# Fitting a minibinder to an archaeal ParB/Sulfiredoxin domain

A tryptophan stands out on one helix of the target, an archaeal ParB/Sulfiredoxin domain-containing protein, amid a methionine and several charged side chains. All structures and binding outcomes here are computational estimates, not measurements.

Target: MKGRWAMEWVEEDVTLVPLSWLKPHEEIKERNRDKLLEMTKRWGGYTKPLIVDKGTGAILDGHHRHSIAVLLGLKRVPALCVDYLNDERIQVDVWPNSGLASLTKEEVIEMSLSGGCFPPKTSRHIVAENTPPIFFTLDELMVYPSLKGPDGS

Starting binder, 70 residues: DLFDLEFEIFTKIRDNPEVRAKADQDEKRKLFKKLASEAIKKSPEYEELKEKGLDSFLDEMYDIFRDGPN

In silico complex, binder last:
């Protein structure tokens, strides 16, 4: 399946979510994380949102950006919150050397809720590649105000 | 130095509209490696990277690129 009917996301679709809500399902590669950390510090912020299941906080894309947020002590990260189980535009597959023949969305959610993680390069999510440019500074991401209230504060 | 070169390449390619338009990961990787290689060949770091294996270095760069900026 190709992601040919991708949703056109706009910057207003991106929300800042609490780091504590996020639940990874896959381990990161420390070398990649460390290099990306230094680049993020030089850019001064995040230019690509994580993709997260809105019902659970499970991370679908952005495990390295999550790990970086932990190292930097950020309070929030930019995320596209999607209805993962019901959104047919999102498909999950496995990497060739993962040791798995297949992986379902439900198994991804189950892993994230269990507190466990698959080895690096296990799940592969086929999502829309064209996101709008965003930029959220590290200073913005270091603080709470919560954006989750009905008042939008 | 090498990090400064990588940073410039990632930043430029992250913002490249042709790269952003590639939905297929194999095609995006090919385009990334082409553009990064062109930039590396013009840099002082080229001879060292060629000796160490430029193609594998470019594959490693793409893996980090995929994890982060685009």
């Amino acid at each position: 399946m190709k992601g040919r009917w991708a949703m056109e996301w706009v910057e207003e679709d991106v929300t800042l979510v609490p780091l504590s809500w996020l639940k990874p399902h896959e381990e990161i590669k420390e070398r990649n994380r460390d290099k990306l950390l230094e680049m993020t510090k030089r850019w001064g912020g995040y230019t690509k949102p994580l993709i997260v299941d809105k019902g659970t906080g499970a991370i679908l894309d952005g495990h390295h950006r999550h790990s970086i947020a932990v190292l930097l002590g950020l309070k929030r990260v930019p995320a596209l919150c999607v209805d993962y189980l019901n959104d047919e535009r999102i498909q999950v597959d496995v990497w060739p050397n993962s040791g798995l023949a297949s992986l379902t969305k439900e198994e991804v959610i189950e892993m994230s809720l269990s507190g466990g993680c698959f080895p690096p390069k296990t799940s592969r999510h086929i999502v829309a590649e064209n996101t709008p440019p965003i930029f959220f500074t590290l200073d913005e991401l270091m603080v709470y105000p919560s954006l989750k209230g009905p008042d939008g504060s | 130095d090498l990090f400064d070169l990588e940073f410039e390449i990632f930043t430029k390619i992250r913002d490249n509209p042709e790269v952003r338009a590639k939905a297929d990961q194999d095609e995006k990787r090919k385009l990334f490696k082409k553009l990064a290689s062109e930039a590396i060949k013009k840099s002082p770091e080229y001879e060292e990277l060629k000796e160490k294996g430029l193609d594998s270095f470019l594959d490693e760069m793409y893996d980090i690129f995929r994890d982060g900026p685009n």

The binder's first helix lies against target K35, M39, R42 and that tryptophan, W43. Its fifth helix reaches target N32, H64, R65, W95 and K121. Each design makes swaps in the template, the best binder so far.

## 1. E6L/G68Q

How does E6L/G68Q compare with the start?

Prediction: The calculation strongly disfavors it. In the template, binder E6 forms a salt bridge with target K35, and binder G68 grazes target L36, K48 and R65. Leucine cannot keep that charge pair, but with no reliable pose for the variant, the cause stays uncertain.

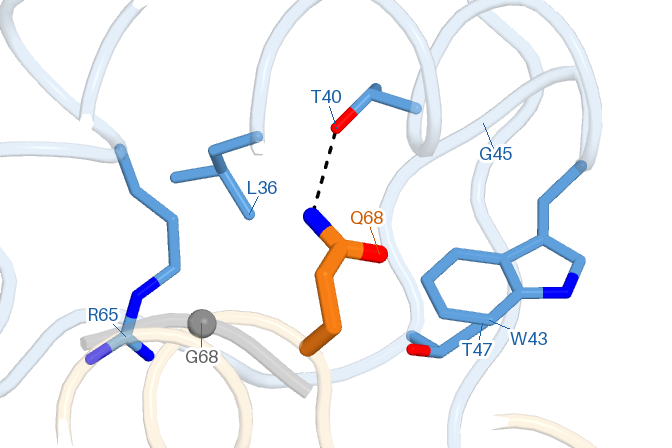
G68Q beside target L36, W43, T47 and R65, with the old side chain gray, the new one orange and target residues blue. Each close-up shows one of several predicted models, with close polar atoms joined by dashes; a bond that most other predictions lack is treated as absent in the text.

## 2. G68V/P69W

What does G68V/P69W do at the binder's tail?

Prediction: The modelled interface is about as good as before. Binder P69 rests on target W43; in the variant V68 does so, adding a backbone hydrogen bond to target T47. A backbone bond to target K48 passes from binder N70 to W69. Contacts seem largely traded, and the template stays.

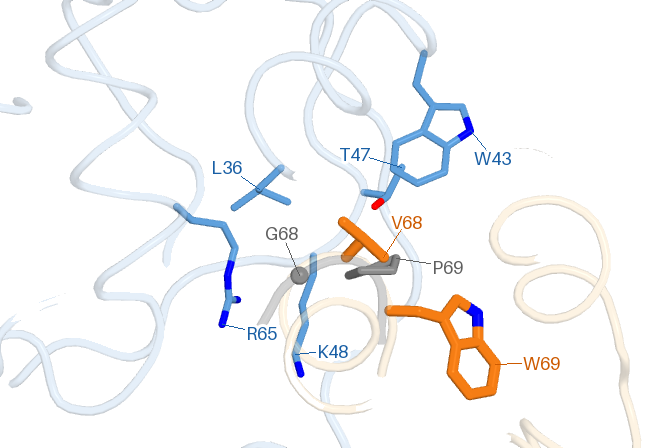
G68V/P69W with target W43, T47 and K48.

## 3. Y62F/R66E

How does Y62F/R66E fare in helix 5?

Prediction: It is predicted to strengthen binding and becomes the template. Binder R66 leans on target W95 near the like-charged K121, whereas E66 only brushes target K48 and R65. Position 62 makes no lasting target contact either way. Elsewhere, binder F10 gains contact with target W43. Relief of repulsion may help, but neither swap is isolated.

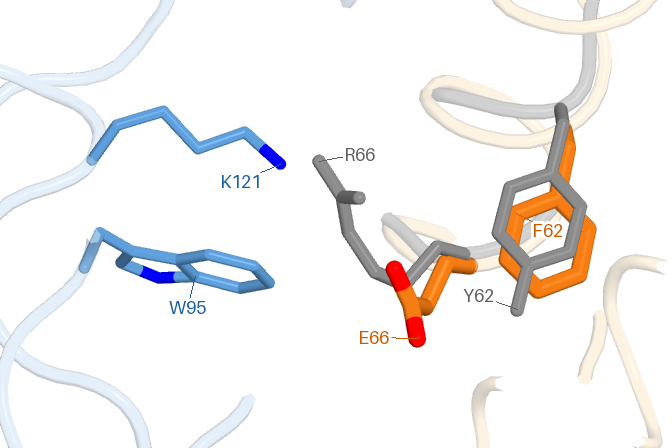
R66E and Y62F with target W95 and K121.

## 4. D63R/E66D

What follows from D63R/E66D in the same helix?

Prediction: The modelled interface deteriorates sharply. Binder D63 pairs with target K121, while R63 puts positive charge near both that lysine and target K29. Repulsion plausibly outweighs the salt bridge and backbone hydrogen bond that binder D66 gains with target K48.

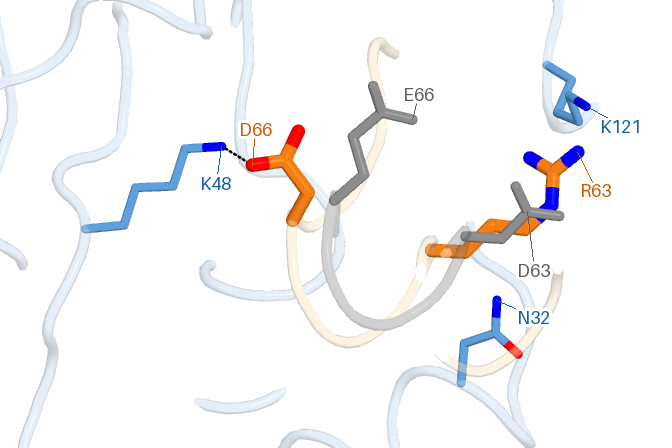
D63R/E66D with target N32, K48 and K121.

## 5. A21L

Does A21L in helix 2 make a difference?

Prediction: The calculation is essentially indifferent, so the template stays. Leucine packs against target N130, which alanine only grazes, but binder R20 loses its backbone hydrogen bond to that residue. The two effects may cancel.

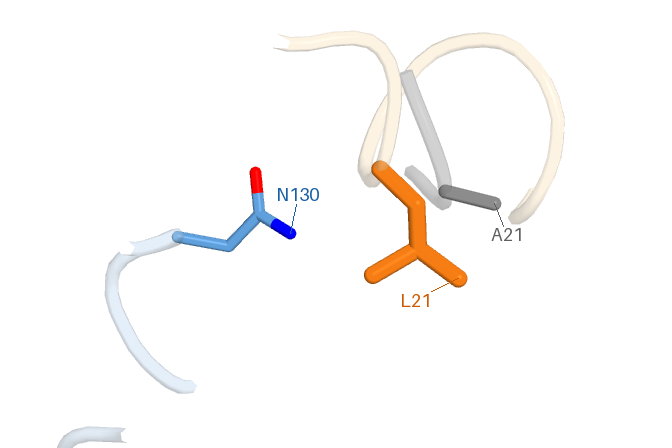
A21L beside target N130.

## 6. A23V

What about A23V, in the loop after helix 2?

Prediction: The modelled interface improves, and V23 is carried forward. Alanine scarcely reaches target A128 and N130; valine settles against target A128. This lone swap suggests that a little more nonpolar bulk fits the target's loop.

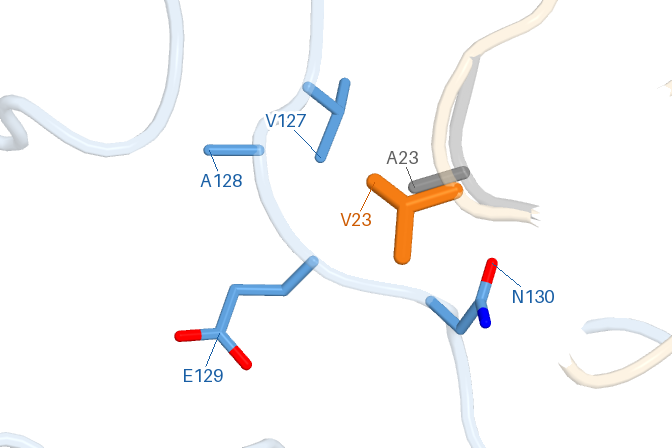
A23V with target V127, A128, E129 and N130.

## 7. F3S/K52M/E66R

How does F3S/K52M/E66R compare?

Prediction: It is inferior by the score. Binder F3 covers target E38, M39 and R42, while serine offers just a hydrogen bond to E38. Binder R66 returns to target W95 and K121, and position 52 stays off the interface. Binder F10 also loses target W43. No single swap can be blamed.

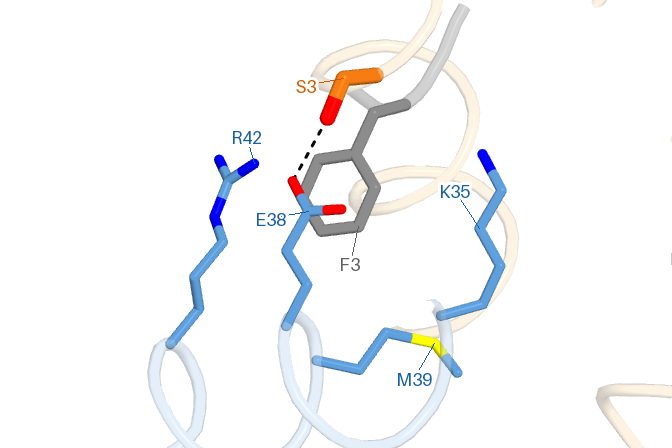
F3S with target K35, E38, M39 and R42.

## 8. F7I/P69Y

What happens with F7I/P69Y?

Prediction: Binding is predicted to weaken greatly. Binder F7 spans target M39, R42 and W43, but isoleucine contacts E38, M39 and R42 instead. Binder Y69 only skims target W43, where proline sits snugly, and binder F10 loses it too. Uncovering the tryptophan's broad ring is a likely cost.

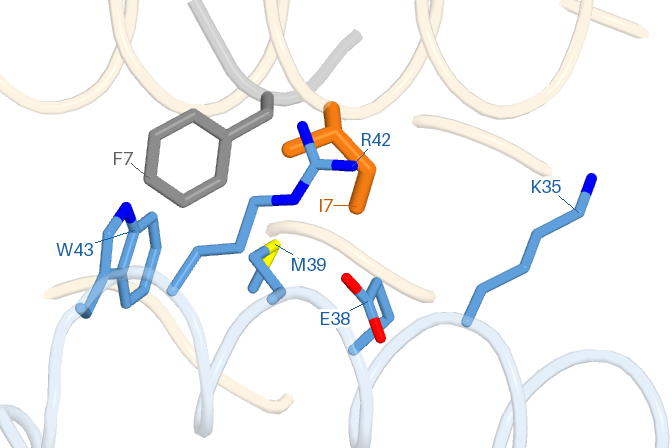
F7I with target K35, E38, M39, R42 and W43.

## 9. T11Q/R14M/G68H

Where does T11Q/R14M/G68H lead?

Prediction: The combination is computed to be unfavorable. Binder Q11 loses threonine's hydrogen bond to target W43, and M14 keeps only target T47 of arginine's W43 and T47 contacts. Binder H68 merely brushes target H64, and binder D63 loses its salt bridge. A looser hold on the tryptophan may again contribute.

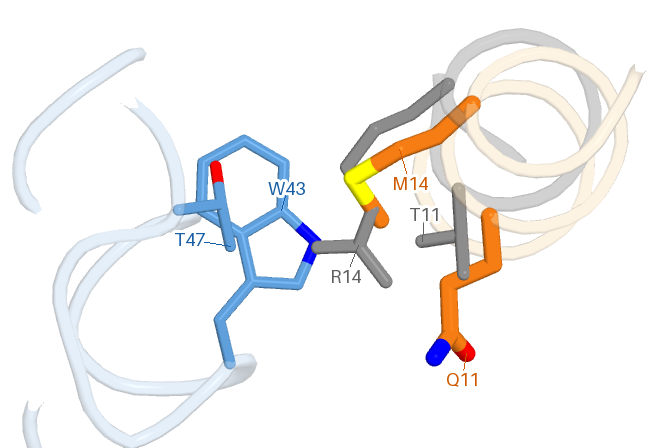
R14M and T11Q with target W43 and T47.

## 10. E6V/G68V

What is the effect of E6V/G68V?

Prediction: This design is far inferior by the score. Binder V6 touches target M39 but gives up the salt bridge to target K35, and V68 finds no stable partner. Since G68V is tolerated alongside P69W, suspicion falls on the lost glutamate, though the backgrounds differ.

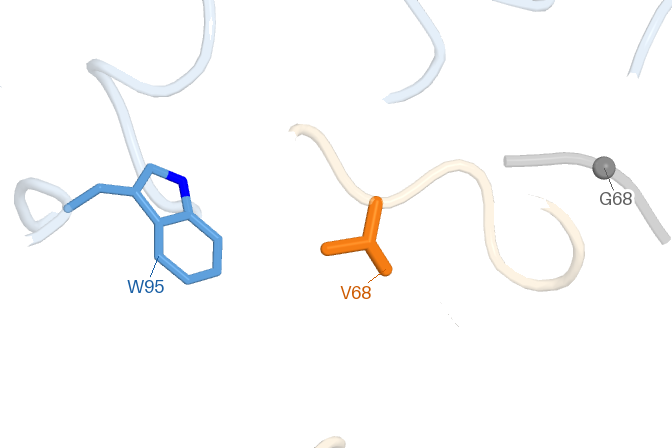
G68V, with the old binder laid onto the new pose and target W95 drawn.

## 11. F3S/N16D

How is F3S/N16D judged?

Prediction: It is neither favored nor disfavored, and the template stays. Serine again replaces the ring's packing with a hydrogen bond to target E38, while binder position 16 has no persistent contact before or after. F3 therefore looks replaceable, and F3S alone may not explain design 7.

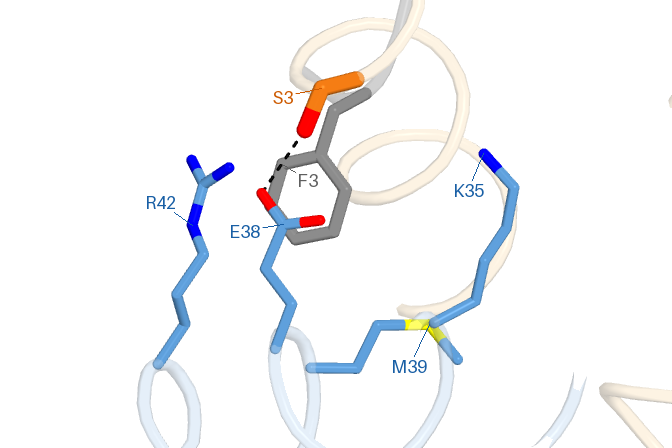
F3S beside target K35, E38, M39 and R42.

## 12. F7Q/F10L/I64K

What comes of F7Q/F10L/I64K?

Prediction: It is heavily disfavored by the calculation, and no dependable pose emerges. In the template, binder F7 and F10 cover target M39 and W43, and binder I64 lies against target N32 and K35. Making two of these side chains polar probably undermines the hydrophobic patch.

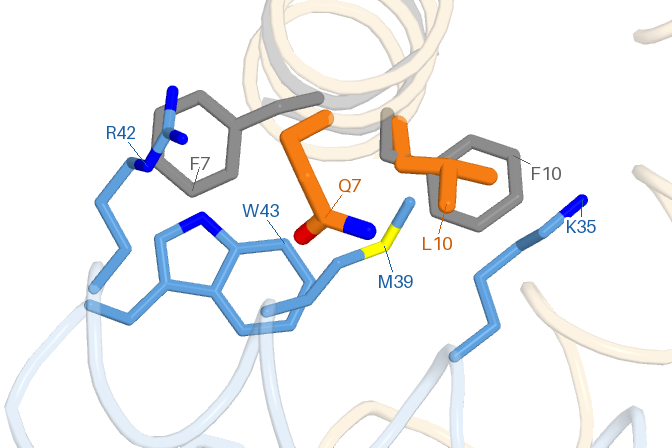
F7Q and F10L laid onto the earlier design's pose, with target K35, M39, R42 and W43.

## 13. D63Q

Does D63Q matter?

Prediction: Computed binding is about unchanged, and D63 stays. Glutamine trades the salt bridge to target K121 for packing against it and hydrogen bonds to target K29 and N32. A neutral polar group apparently serves as well as an acid.

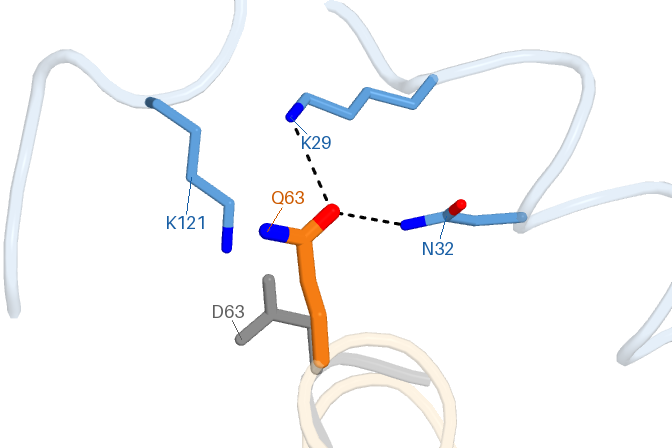
D63Q with target K29, N32 and K121.

## 14. E27P/D67E

How does E27P/D67E perform?

Prediction: The modelled interface deteriorates. Like aspartate, binder E67 packs against and hydrogen-bonds to target H64, with a backbone bond to target R65. Binder position 27 stays clear of the target. The contacts do not explain the decline, though proline could disturb helix 3.

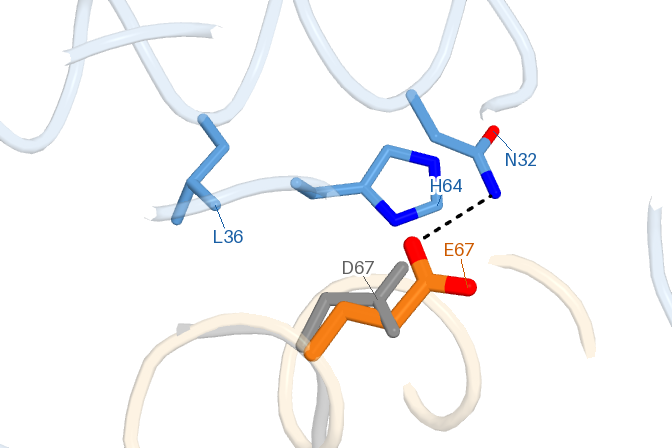
D67E with target N32, L36 and H64.

## 15. F10I/D24S/E66R

What does F10I/D24S/E66R bring?

Prediction: It is favored by the calculation, and all three swaps enter the template. Binder I10 keeps phenylalanine's contacts with target M39 and W43, and position 24 remains out of contact. Binder R66 regains target W95 despite the nearby K121, so that repulsion is evidently tolerable. Binder I64 now reaches target M39, and V23 meets target E129. The credit cannot be divided among the swaps.

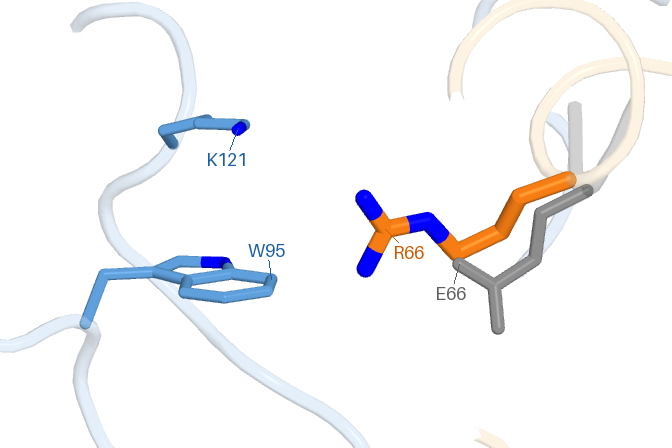
E66R with target W95 and K121.

## 16. E6R/V23I/P69A

What results from E6R/V23I/P69A?

Prediction: The swaps are predicted to weaken binding. Binder R6 packs against target K35 and M39 but replaces attraction to the lysine with like charge. Binder I23 loses valine's contact with target E129 and just grazes N130, while A69 still touches target W43. The charge reversal is a plausible cause, though not isolated.

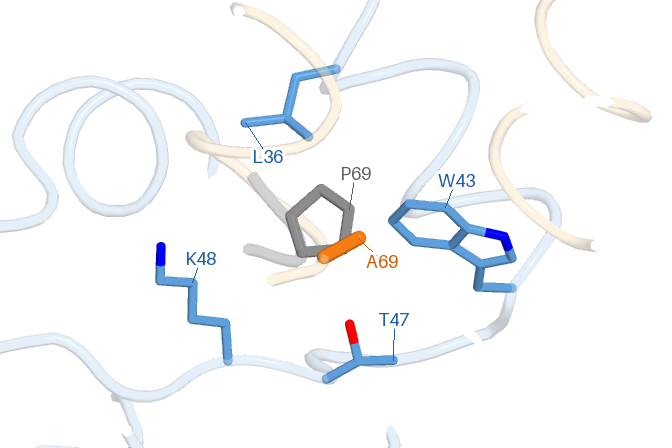
P69A with target L36, W43, T47 and K48.

## What the target asks of a binder

Design 15 is the best overall, far superior to the start by the score and with a confidently predicted interface. It carries F10I/A23V/D24S/Y62F, with position 66 back to arginine.

Final binder: DLFDLEFEIITKIRDNPEVRAKVSQDEKRKLFKKLASEAIKKSPEYEELKEKGLDSFLDEMFDIFRDGPN

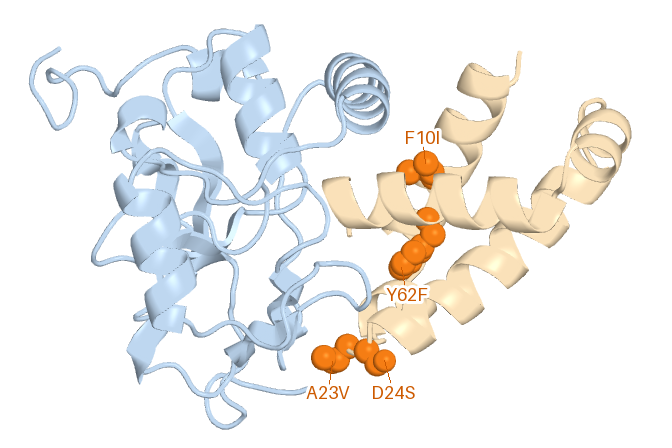
The final complex, with the target pale blue, the binder pale orange and side chains that differ from the start as orange spheres.

The predictions favor covering target M39 and W43 with an aromatic residue at binder position 7 and hydrophobic ones at 10 and 64. Binder T11, R14 and P69 complete the tryptophan's surroundings. They also favor glutamate at binder position 6, facing target K35, and valine at 23, against the target's A128–N130 loop, the only gain traced to a single swap. Binder D4 pairs with target R42, though it is never varied, and D67 sits against target H64.

Binder position 63 accepts an acid or an amide, 66 appears in improved designs as either glutamate or arginine, and 3 can tolerate serine. The calculations argue against removing the acid at 6, replacing F7, or placing positive charge at 63 or 64, although each warning comes from combined swaps.